The surface that this binder covers is a stretch of helix, a neighbouring helical turn and an adjoining loop on a four helix bundle protein from the Bacteroidota/Chlorobiota group. It mixes aromatic side chains with small, polar and charged ones. The binder is a helical minibinder of 89 residues.

Target sequence: MFLHFGTYTIMENEYDSFEDLWIWQEAMQICYEIYDCMKNCRDFKLRDQICDSSVSIPSNIAEGFELNTDRAFIRHLYISKGSGGELRTQLYVAIRQNYIPEIKGQQLVNRIKRLCAGIQNFITARKNNSHRKPT

Starting binder sequence: MDKEEVEALKKAMKRYLKLLEKPDVDEDRAQLIFVDAGTNAYFKLEDEDPEFAAFIKNSEVTIYQAPPEEAKEIAIKVVKEILKYLDEQ

Predicted starting complex, target first:
Amino acid sequence: MFLHFGTYTIMENEYDSFEDLWIWQEAMQICYEIYDCMKNCRDFKLRDQICDSSVSIPSNIAEGFELNTDRAFIRHLYISKGSGGELRTQLYVAIRQNYIPEIKGQQLVNRIKRLCAGIQNFITARKNNSHRKPT
Amino acid sequence: MDKEEVEALKKAMKRYLKLLEKPDVDEDRAQLIFVDAGTNAYFKLEDEDPEFAAFIKNSEVTIYQAPPEEAKEIAIKVVKEILKYLDEQ
Repeated sequence: MFLHFGTYTIMENEYDSFEDLWIWQEAMQICYEIYDCMKNCRDFKLRDQICDSSVSIPSNIAEGFELNTDRAFIRHLYISKGSGGELRTQLYVAIRQNYIPEIKGQQLVNRIKRLCAGIQNFITARKNNSHRKPT
Repeated sequence: MDKEEVEALKKAMKRYLKLLEKPDVDEDRAQLIFVDAGTNAYFKLEDEDPEFAAFIKNSEVTIYQAPPEEAKEIAIKVVKEILKYLDEQ
């Protein structure tokens, strides 16, 4: 009996990868809300920085996952978390300038904090798992 | 959590369970699916039921410390416990 028979099985479903991750889905929802909140902001420099940071979070999750090693995934998850810190900083500025209603802005800040904690959970999980592998 | 949020999380956990139960899912893939399921559930439950959320978080450690050949079975059992919890809400 060949144990390798399963290795030749074609994945019948599309690869369900970063799009299935909760951290990616949540990052995308935050990104959409950021674009909605900043749509009519006339401080174009801050708006562009906020929107870029919001896109960077899910983009790095996806890129790290597609590079298909724990090391690359962990590295890009740290970059995503860093972009989350940038976005929160920029949101505090936007709230202070009254570009975003204070209640909505604080809700977004809290959502990003939870997202970054979730990203850290994935980092921790993949670090623990990599200790069980040769590389 | 309101009733709609509970039902959405149940649907997600049922999907994670179906993925974990696929015969072609190895231990590494099972760990990834579980950390996704656990992270999703943990951050929705941490304020409402800190003790059950702690169970979820501790289960990640249990899976990592288990022999690799047992990791998938443990992940399945924990996701089933999350579903059982949600059914009682």

Every structure and every effect on binding described here is computed rather than measured, and remains a prediction however reasonable it looks. Each design makes one or two replacements in the binder and is compared with the parent, the best design up to that point. At the outset, the binder's second helix lies across target W22 and the target helix running from A117 to N129, with its first and third helices on either side.

We begin with Y16L, in the first helix, where the tyrosine only grazes target D20 and W22. The design comes out far behind in the prediction, with no reliable placement on the target. Such light contacts do not explain the loss. Possibly the aromatic ring supports the binder's own helices in a way that leucine cannot.

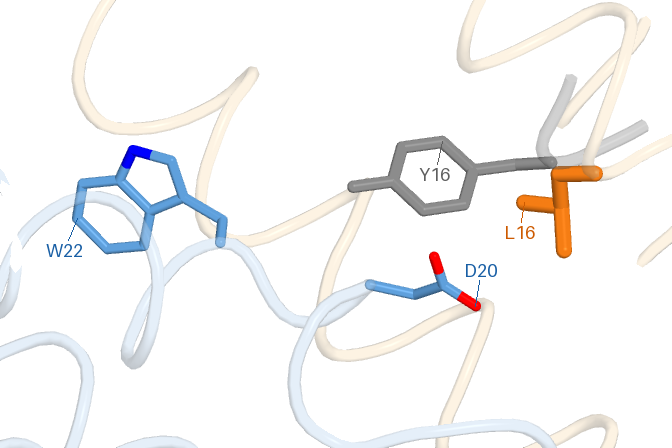
Y16L beside target D20 and W22, with the old side chain gray, the new one orange and the target's residues blue. Throughout, dashed lines are the polar contacts of just the one model drawn; the text goes by what most predictions agree on, which may be fewer bonds.

The next design combines Q31K and L32V in the second helix. The glutamine hydrogen-bonds to target R126 and rests against N129, while the leucine lies on target F122. The modelled interface deteriorates. The binder shifts, V32 moves over to target A125, R126 and N129, and K31 finds no lasting partner. Binder D28 also loses its salt bridge to R126. A lysine may be unwelcome beside that arginine, though the shorter valine could equally be responsible.

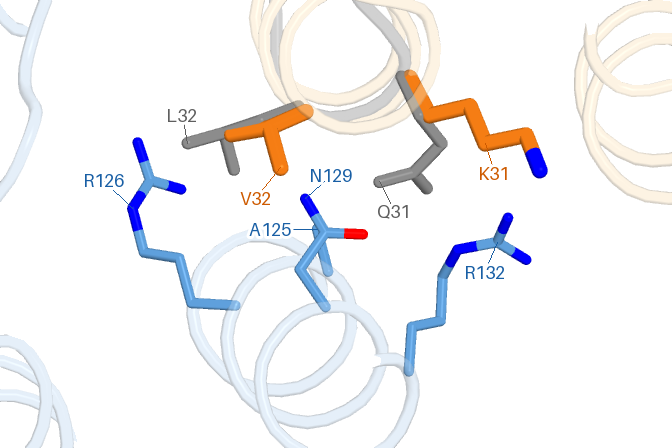
L32V and Q31K near target A125, R126, N129 and R132, with the old binder superimposed on the new pose.

Now take F43Y with E60K. The phenylalanine, in the second helix, covers target W22, A117 and G118, and the glutamate, in the third, hydrogen-bonds to target N121. In the prediction this pair falls far behind, and no dependable complex emerges. Either the added hydroxyl or the reversed charge could be at fault.

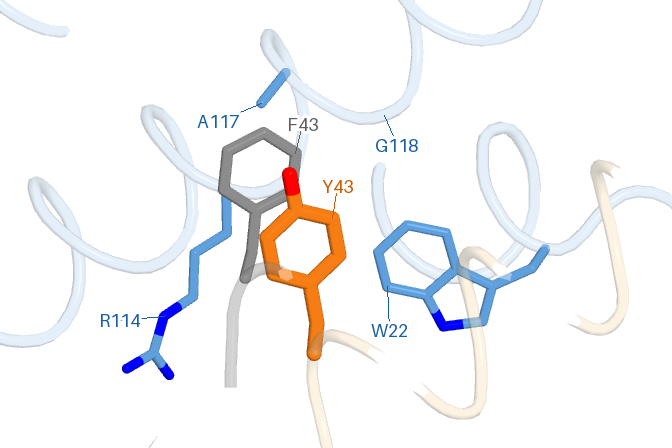
F43Y with target W22, R114, A117 and G118.

F43Y is then made alone, on that same ring over target W22, A117 and G118. The design comes out level in the prediction, and the parent stays. Tyrosine keeps the contacts with A117 and G118, though not with W22. Since the hydroxyl is tolerated, the previous loss points to E60K, alone or in combination. A positive charge may be poorly suited to a target helix so rich in arginine.

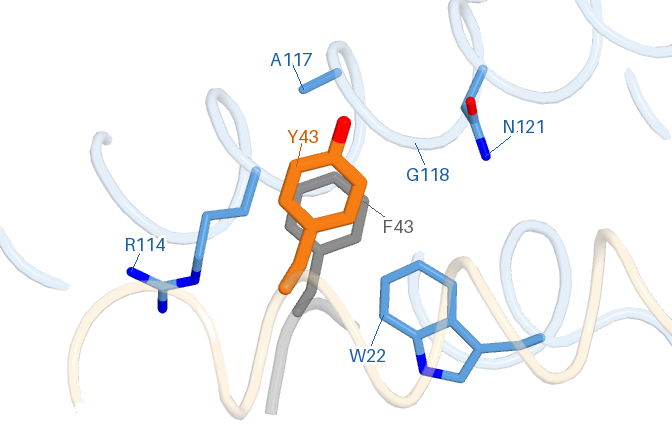
F43Y among target W22, R114, A117, G118 and N121.

V35N changes a valine in the middle of the second helix that sits against target F122 and A125. The modelled interface deteriorates sharply, leaving the binder without a credible pose. Those two target side chains offer no good hydrogen-bond partners, so an amide buried against them would probably give up its water and get little in return.

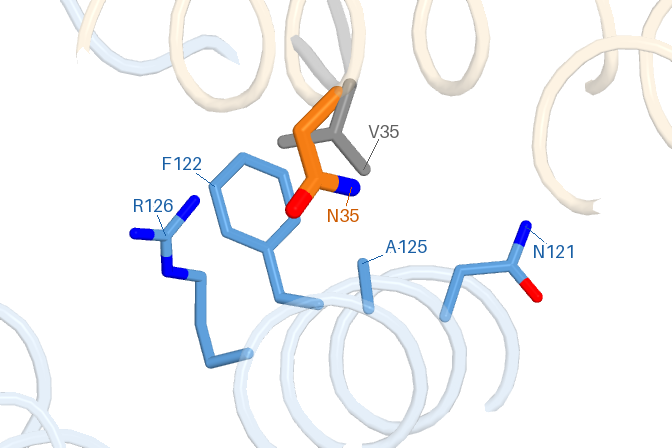
V35N facing target N121, F122, A125 and R126.

R15H and T39R come together. The arginine, in the first helix, forms a salt bridge with target D20. The threonine nestles among target W22, G118 and F122 and hydrogen-bonds to N121. The prediction puts this design far behind, with no trustworthy docking. The hollow above a glycine seems too tight for arginine, but a weakened attraction to D20 may also contribute.

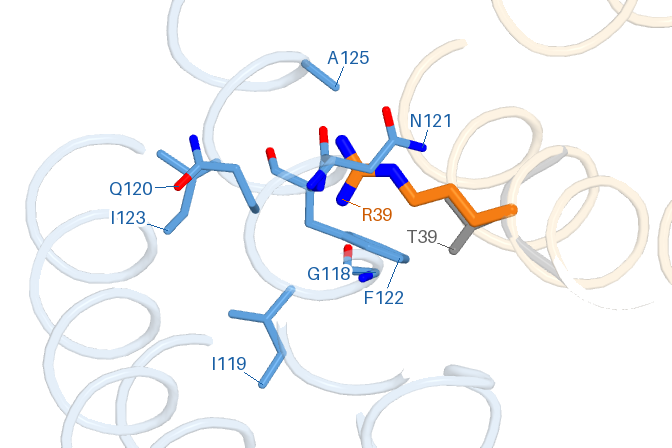
T39R near target G118, N121, F122 and A125, with the variant superimposed on the parent's pose.

Q31H acts on the glutamine that bonds to target R126 and leans on N129. Here the modelled interface improves, and the design becomes the parent. Histidine keeps both interactions and adds contact with target A125, while binder Y64 settles against target R132. The likely advantage is that a flat, polar ring can cover surface and still make a hydrogen bond.

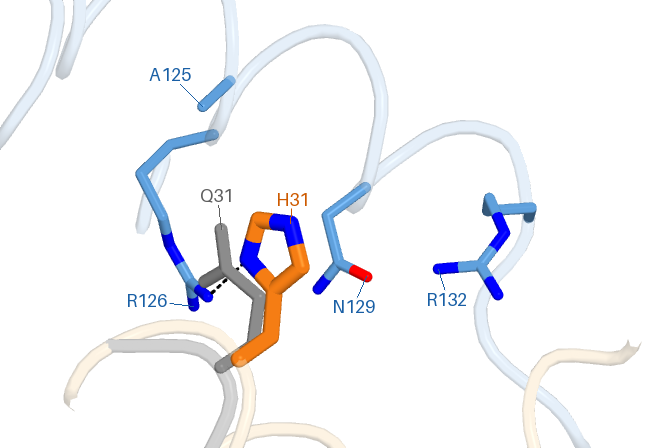
Q31H with target A125, R126, N129 and R132.

Consider D28E with A66S. The aspartate, early in the second helix, forms salt bridges with target R126 and K133 and hydrogen-bonds to N129, despite lying near the target's negative D70. The alanine, in a loop, bonds to target R132 through its backbone. The design comes out far behind in the prediction. The salt bridges and the bond to R132 survive, but position 28 loses a backbone bond to R126 and its close fit against K133, and binder L32 leaves R126. The longer acid may disturb the fit, although the serine's share is unknown.

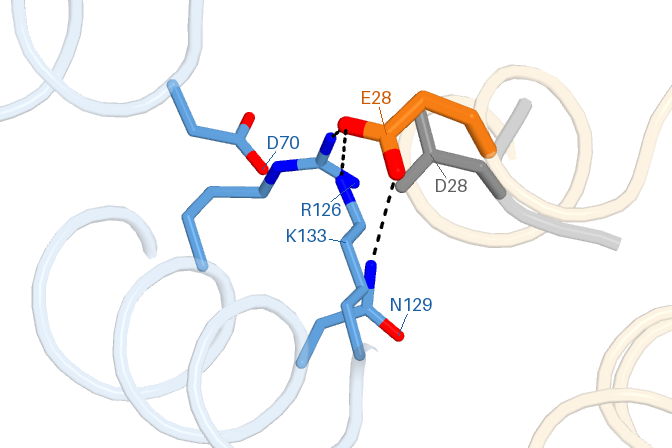
D28E among target D70, R126, N129 and K133.

L19A and A71I alter opposite edges of the interface. The leucine, in the first helix, touches Y15 in the target's loop, and the alanine, in the fourth helix, has no regular partner on the target. This design comes out ahead in the prediction, and both replacements are carried forward. A19 still meets Y15, and I71 reaches target R132, whose side chain binder Y64 no longer rests against. Isoleucine plausibly covers the arginine's hydrocarbon stem, but trimming the leucine may help too.

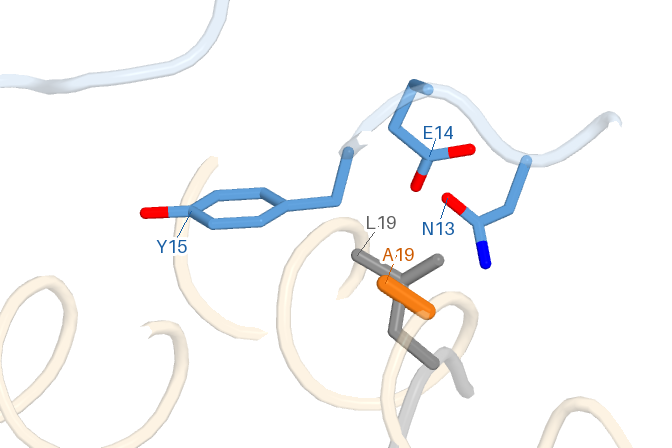
L19A beside target N13, E14 and Y15.

K18R is paired with H31D. The lysine, in the first helix, stays clear of the target, whereas the histidine contacts target A125 and N129 and bonds to R126. The modelled interface is essentially unchanged, so the parent is kept. R18 also finds no partner. D31 gives up A125 but forms salt bridges with target R126 and R132, which suggests that charge pairing can compensate for the lost ring.

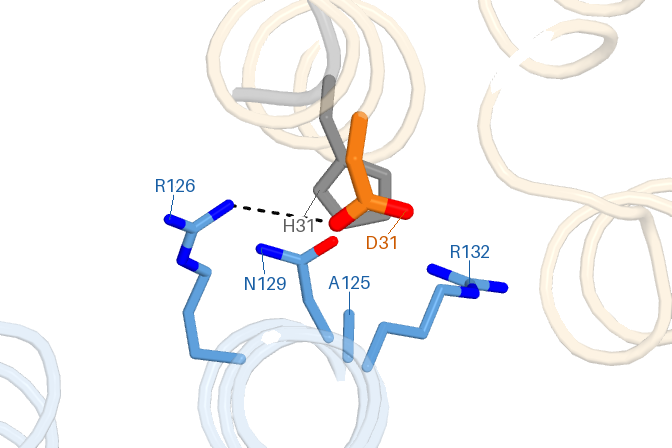
H31D with target A125, R126, N129 and R132.

Next come T39S and Q65L. The threonine fits among target W22, G118 and F122 while bonding to N121, and the glutamine, in the third helix, makes no consistent target contact. The modelled interface deteriorates badly. Serine retains W22 and the hydrogen bond but loses G118 and F122, and L65 merely brushes target R132. Binder H31 also loses its bond to target R126, and a new salt bridge from binder E46 to target R114 does not make up the difference. Threonine's methyl group probably fills useful space, though the leucine cannot be cleared.

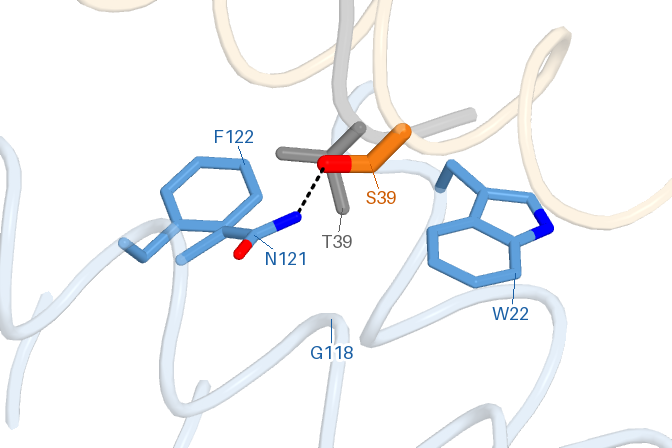
T39S among target W22, G118, N121 and F122.

K22Q replaces a lysine in a binder loop that makes only glancing contact with target N13. The prediction places it alongside the parent, which is retained. Glutamine has no lasting contact with the target. Elsewhere, binder R15 gains a bond to the backbone of target E14 and binder L32 slips off target F122. Position 22 seems too peripheral for this change to matter much.

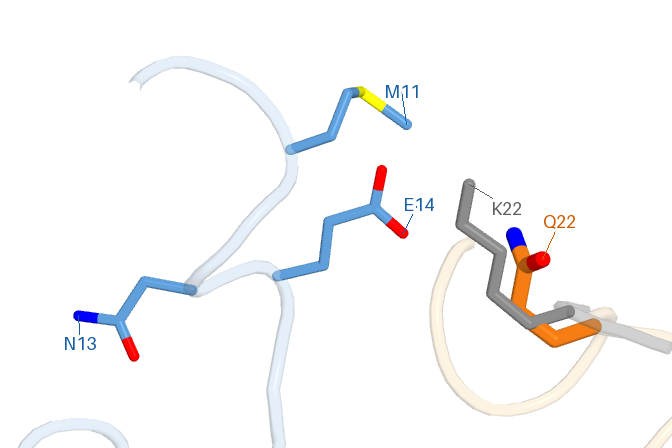
K22Q near target M11, N13 and E14.

H31F is made with I63N. The histidine bonds to target R126 and touches A125 and N129, and the isoleucine, in the third helix, bonds to target R132 through its backbone. This design comes out behind in the prediction. N63 preserves the backbone bond, and F31 still covers A125 and N129 but cannot hydrogen-bond to R126. Binder D28 and L32 also lose contacts with that arginine. A ring without a polar atom may be insufficient here, although losing isoleucine could also unsettle the binder.

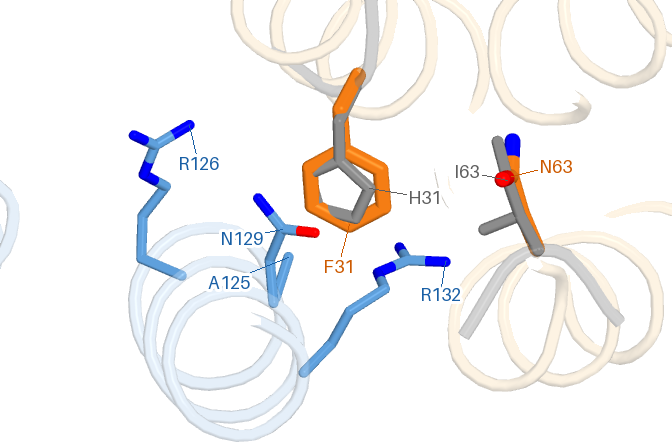
H31F and I63N with target A125, R126, N129 and R132.

F43V and E60F remove one aromatic ring and introduce another. In the parent, F43 lies over target A117 and G118, and E60 bonds to target N121. The modelled interface improves, and this becomes the new parent. V43 touches target W22, while F60 spreads across target N121 and A125. Binder R29 and H31 gain contact with target Y15 and R126, respectively. Both E60 and binder K57 give up hydrogen bonds to N121, so covering this patch may be worth more than those exposed bonds. Neither replacement can be credited separately.

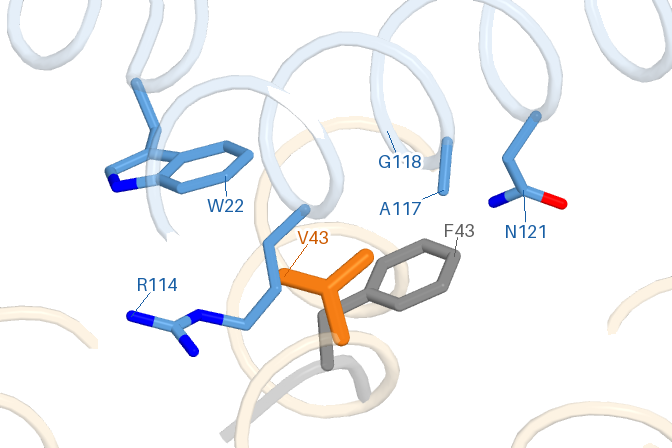
F43V with target W22, R114, A117, G118 and N121.

In H31N with K44R, the histidine starts out against target A125, R126 and N129, with its bond to R126, and the lysine, in the second helix, just skims target W22. The result is behind the parent in the prediction. R44 is as marginal as the lysine was. N31 keeps the hydrogen bond and N129 but no longer lies against A125 or R126. A small neutral amide presumably offers neither histidine's coverage nor aspartate's charge, though an effect of R44 is not excluded.

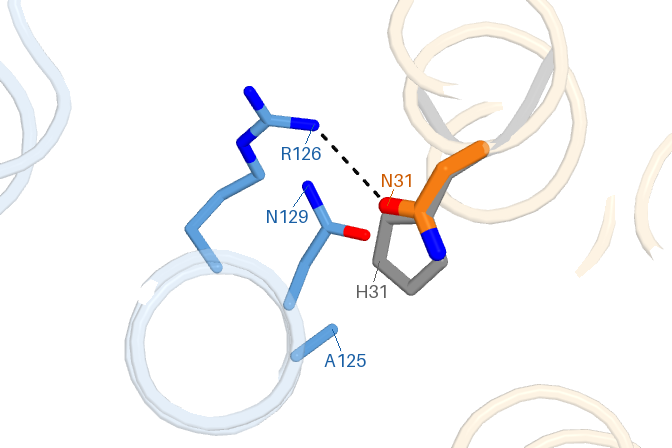
H31N beside target A125, R126 and N129.

I33Q changes an isoleucine of the second helix that rests on target Y15. The modelled interface deteriorates. Glutamine still reaches the tyrosine, but binder R29 loses both its contact with Y15 and its bond to that residue's backbone. A branched nonpolar side chain probably seats the target's ring better, holding the loop where R29 can engage it.

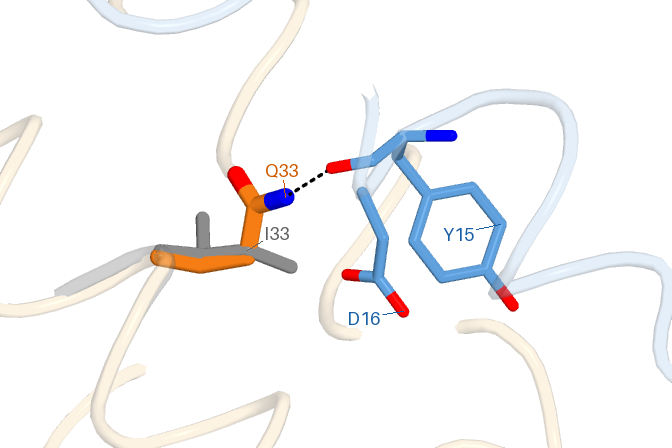
I33Q with target Y15 and D16.

Y16F is combined with N40Y. In this parent, binder Y16 touches target Y15, and binder N40, in the second helix, touches target W22. The design comes out about even in the prediction and is not adopted. Both new rings keep those partners. Binder L32 gains contact with target Y15, while binder R29 loses its close fit there and T39 leaves target F122. Set beside Y16L, this suggests that the ring at position 16 matters more than its hydroxyl.

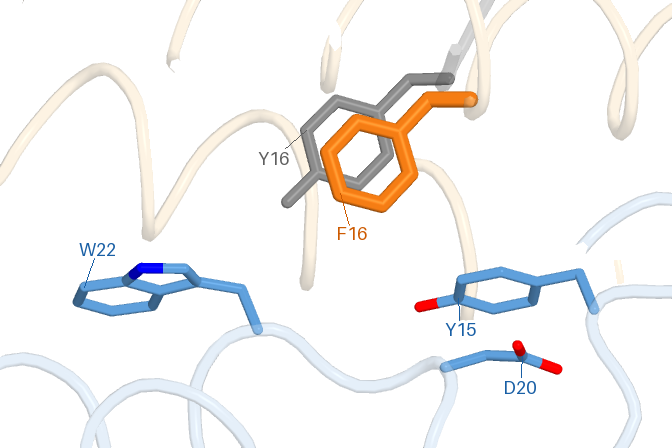
Y16F near target Y15, D20 and W22.

H31F is also tested with I71M. The histidine covers target A125, R126 and N129 and bonds to R126, and the isoleucine lies against target R132. The prediction leaves this design far behind, with no convincing bound arrangement. Phenylalanine again removes a polar partner for R126, and flexible methionine may support R132 less well. H31F is never made alone, so its share remains uncertain.

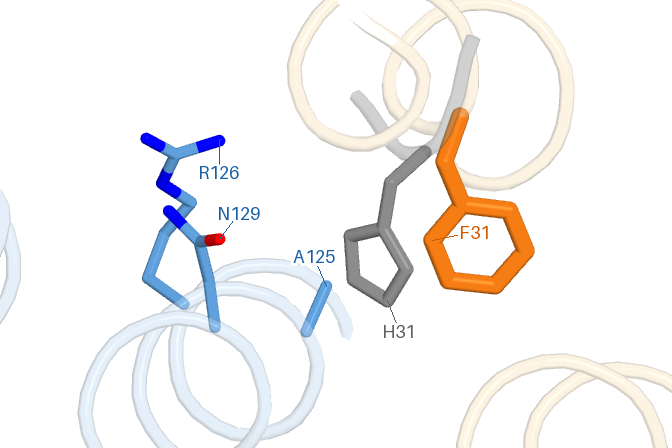
H31F with target A125, R126 and N129.

The best design overall carries L19A, Q31H, F43V, E60F and A71I. It comes out far ahead of the starting binder in the prediction, and its interface is modelled with confidence.

Final binder sequence: MDKEEVEALKKAMKRYLKALEKPDVDEDRAHLIFVDAGTNAYVKLEDEDPEFAAFIKNSFVTIYQAPPEEIKEIAIKVVKEILKYLDEQ

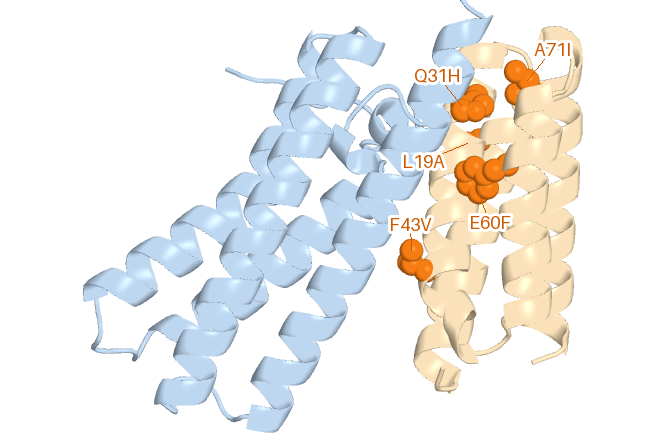
The whole final complex, with the target pale blue, the binder pale orange and the side chains that differ from the start shown as orange spheres.

For this target, the predictions favor a second helix that fits closely over target W22, G118, F122 and A125. Binder L32, V35, D36 and T39 form that centre, with nonpolar side chains at 32 and 35, an aspartate bonding to the backbone of W22, and a threonine that both fills space and bonds to N121. At the target's basic end, around R126, they favor aspartate at binder 28 and histidine at 31, where aspartate also appears acceptable.

Around the edges, the predictions favor nonpolar cover, with the caution that several of these residues arrived in pairs. Binder F60, accompanied by V43, covers target N121 and A125, and I71 meets target R132, which the backbone at binder 63 and 64 also holds. Target Y15 is best served by isoleucine at binder 33, alongside an aromatic ring at 16, A19 and R29.

The predictions argue most directly against leucine at 16 and polar amides at 33 or 35. On the weaker evidence of paired replacements, they also discourage lysine at 31 or 60, phenylalanine or asparagine at 31, a longer acid at 28, and either arginine or serine in place of threonine at 39.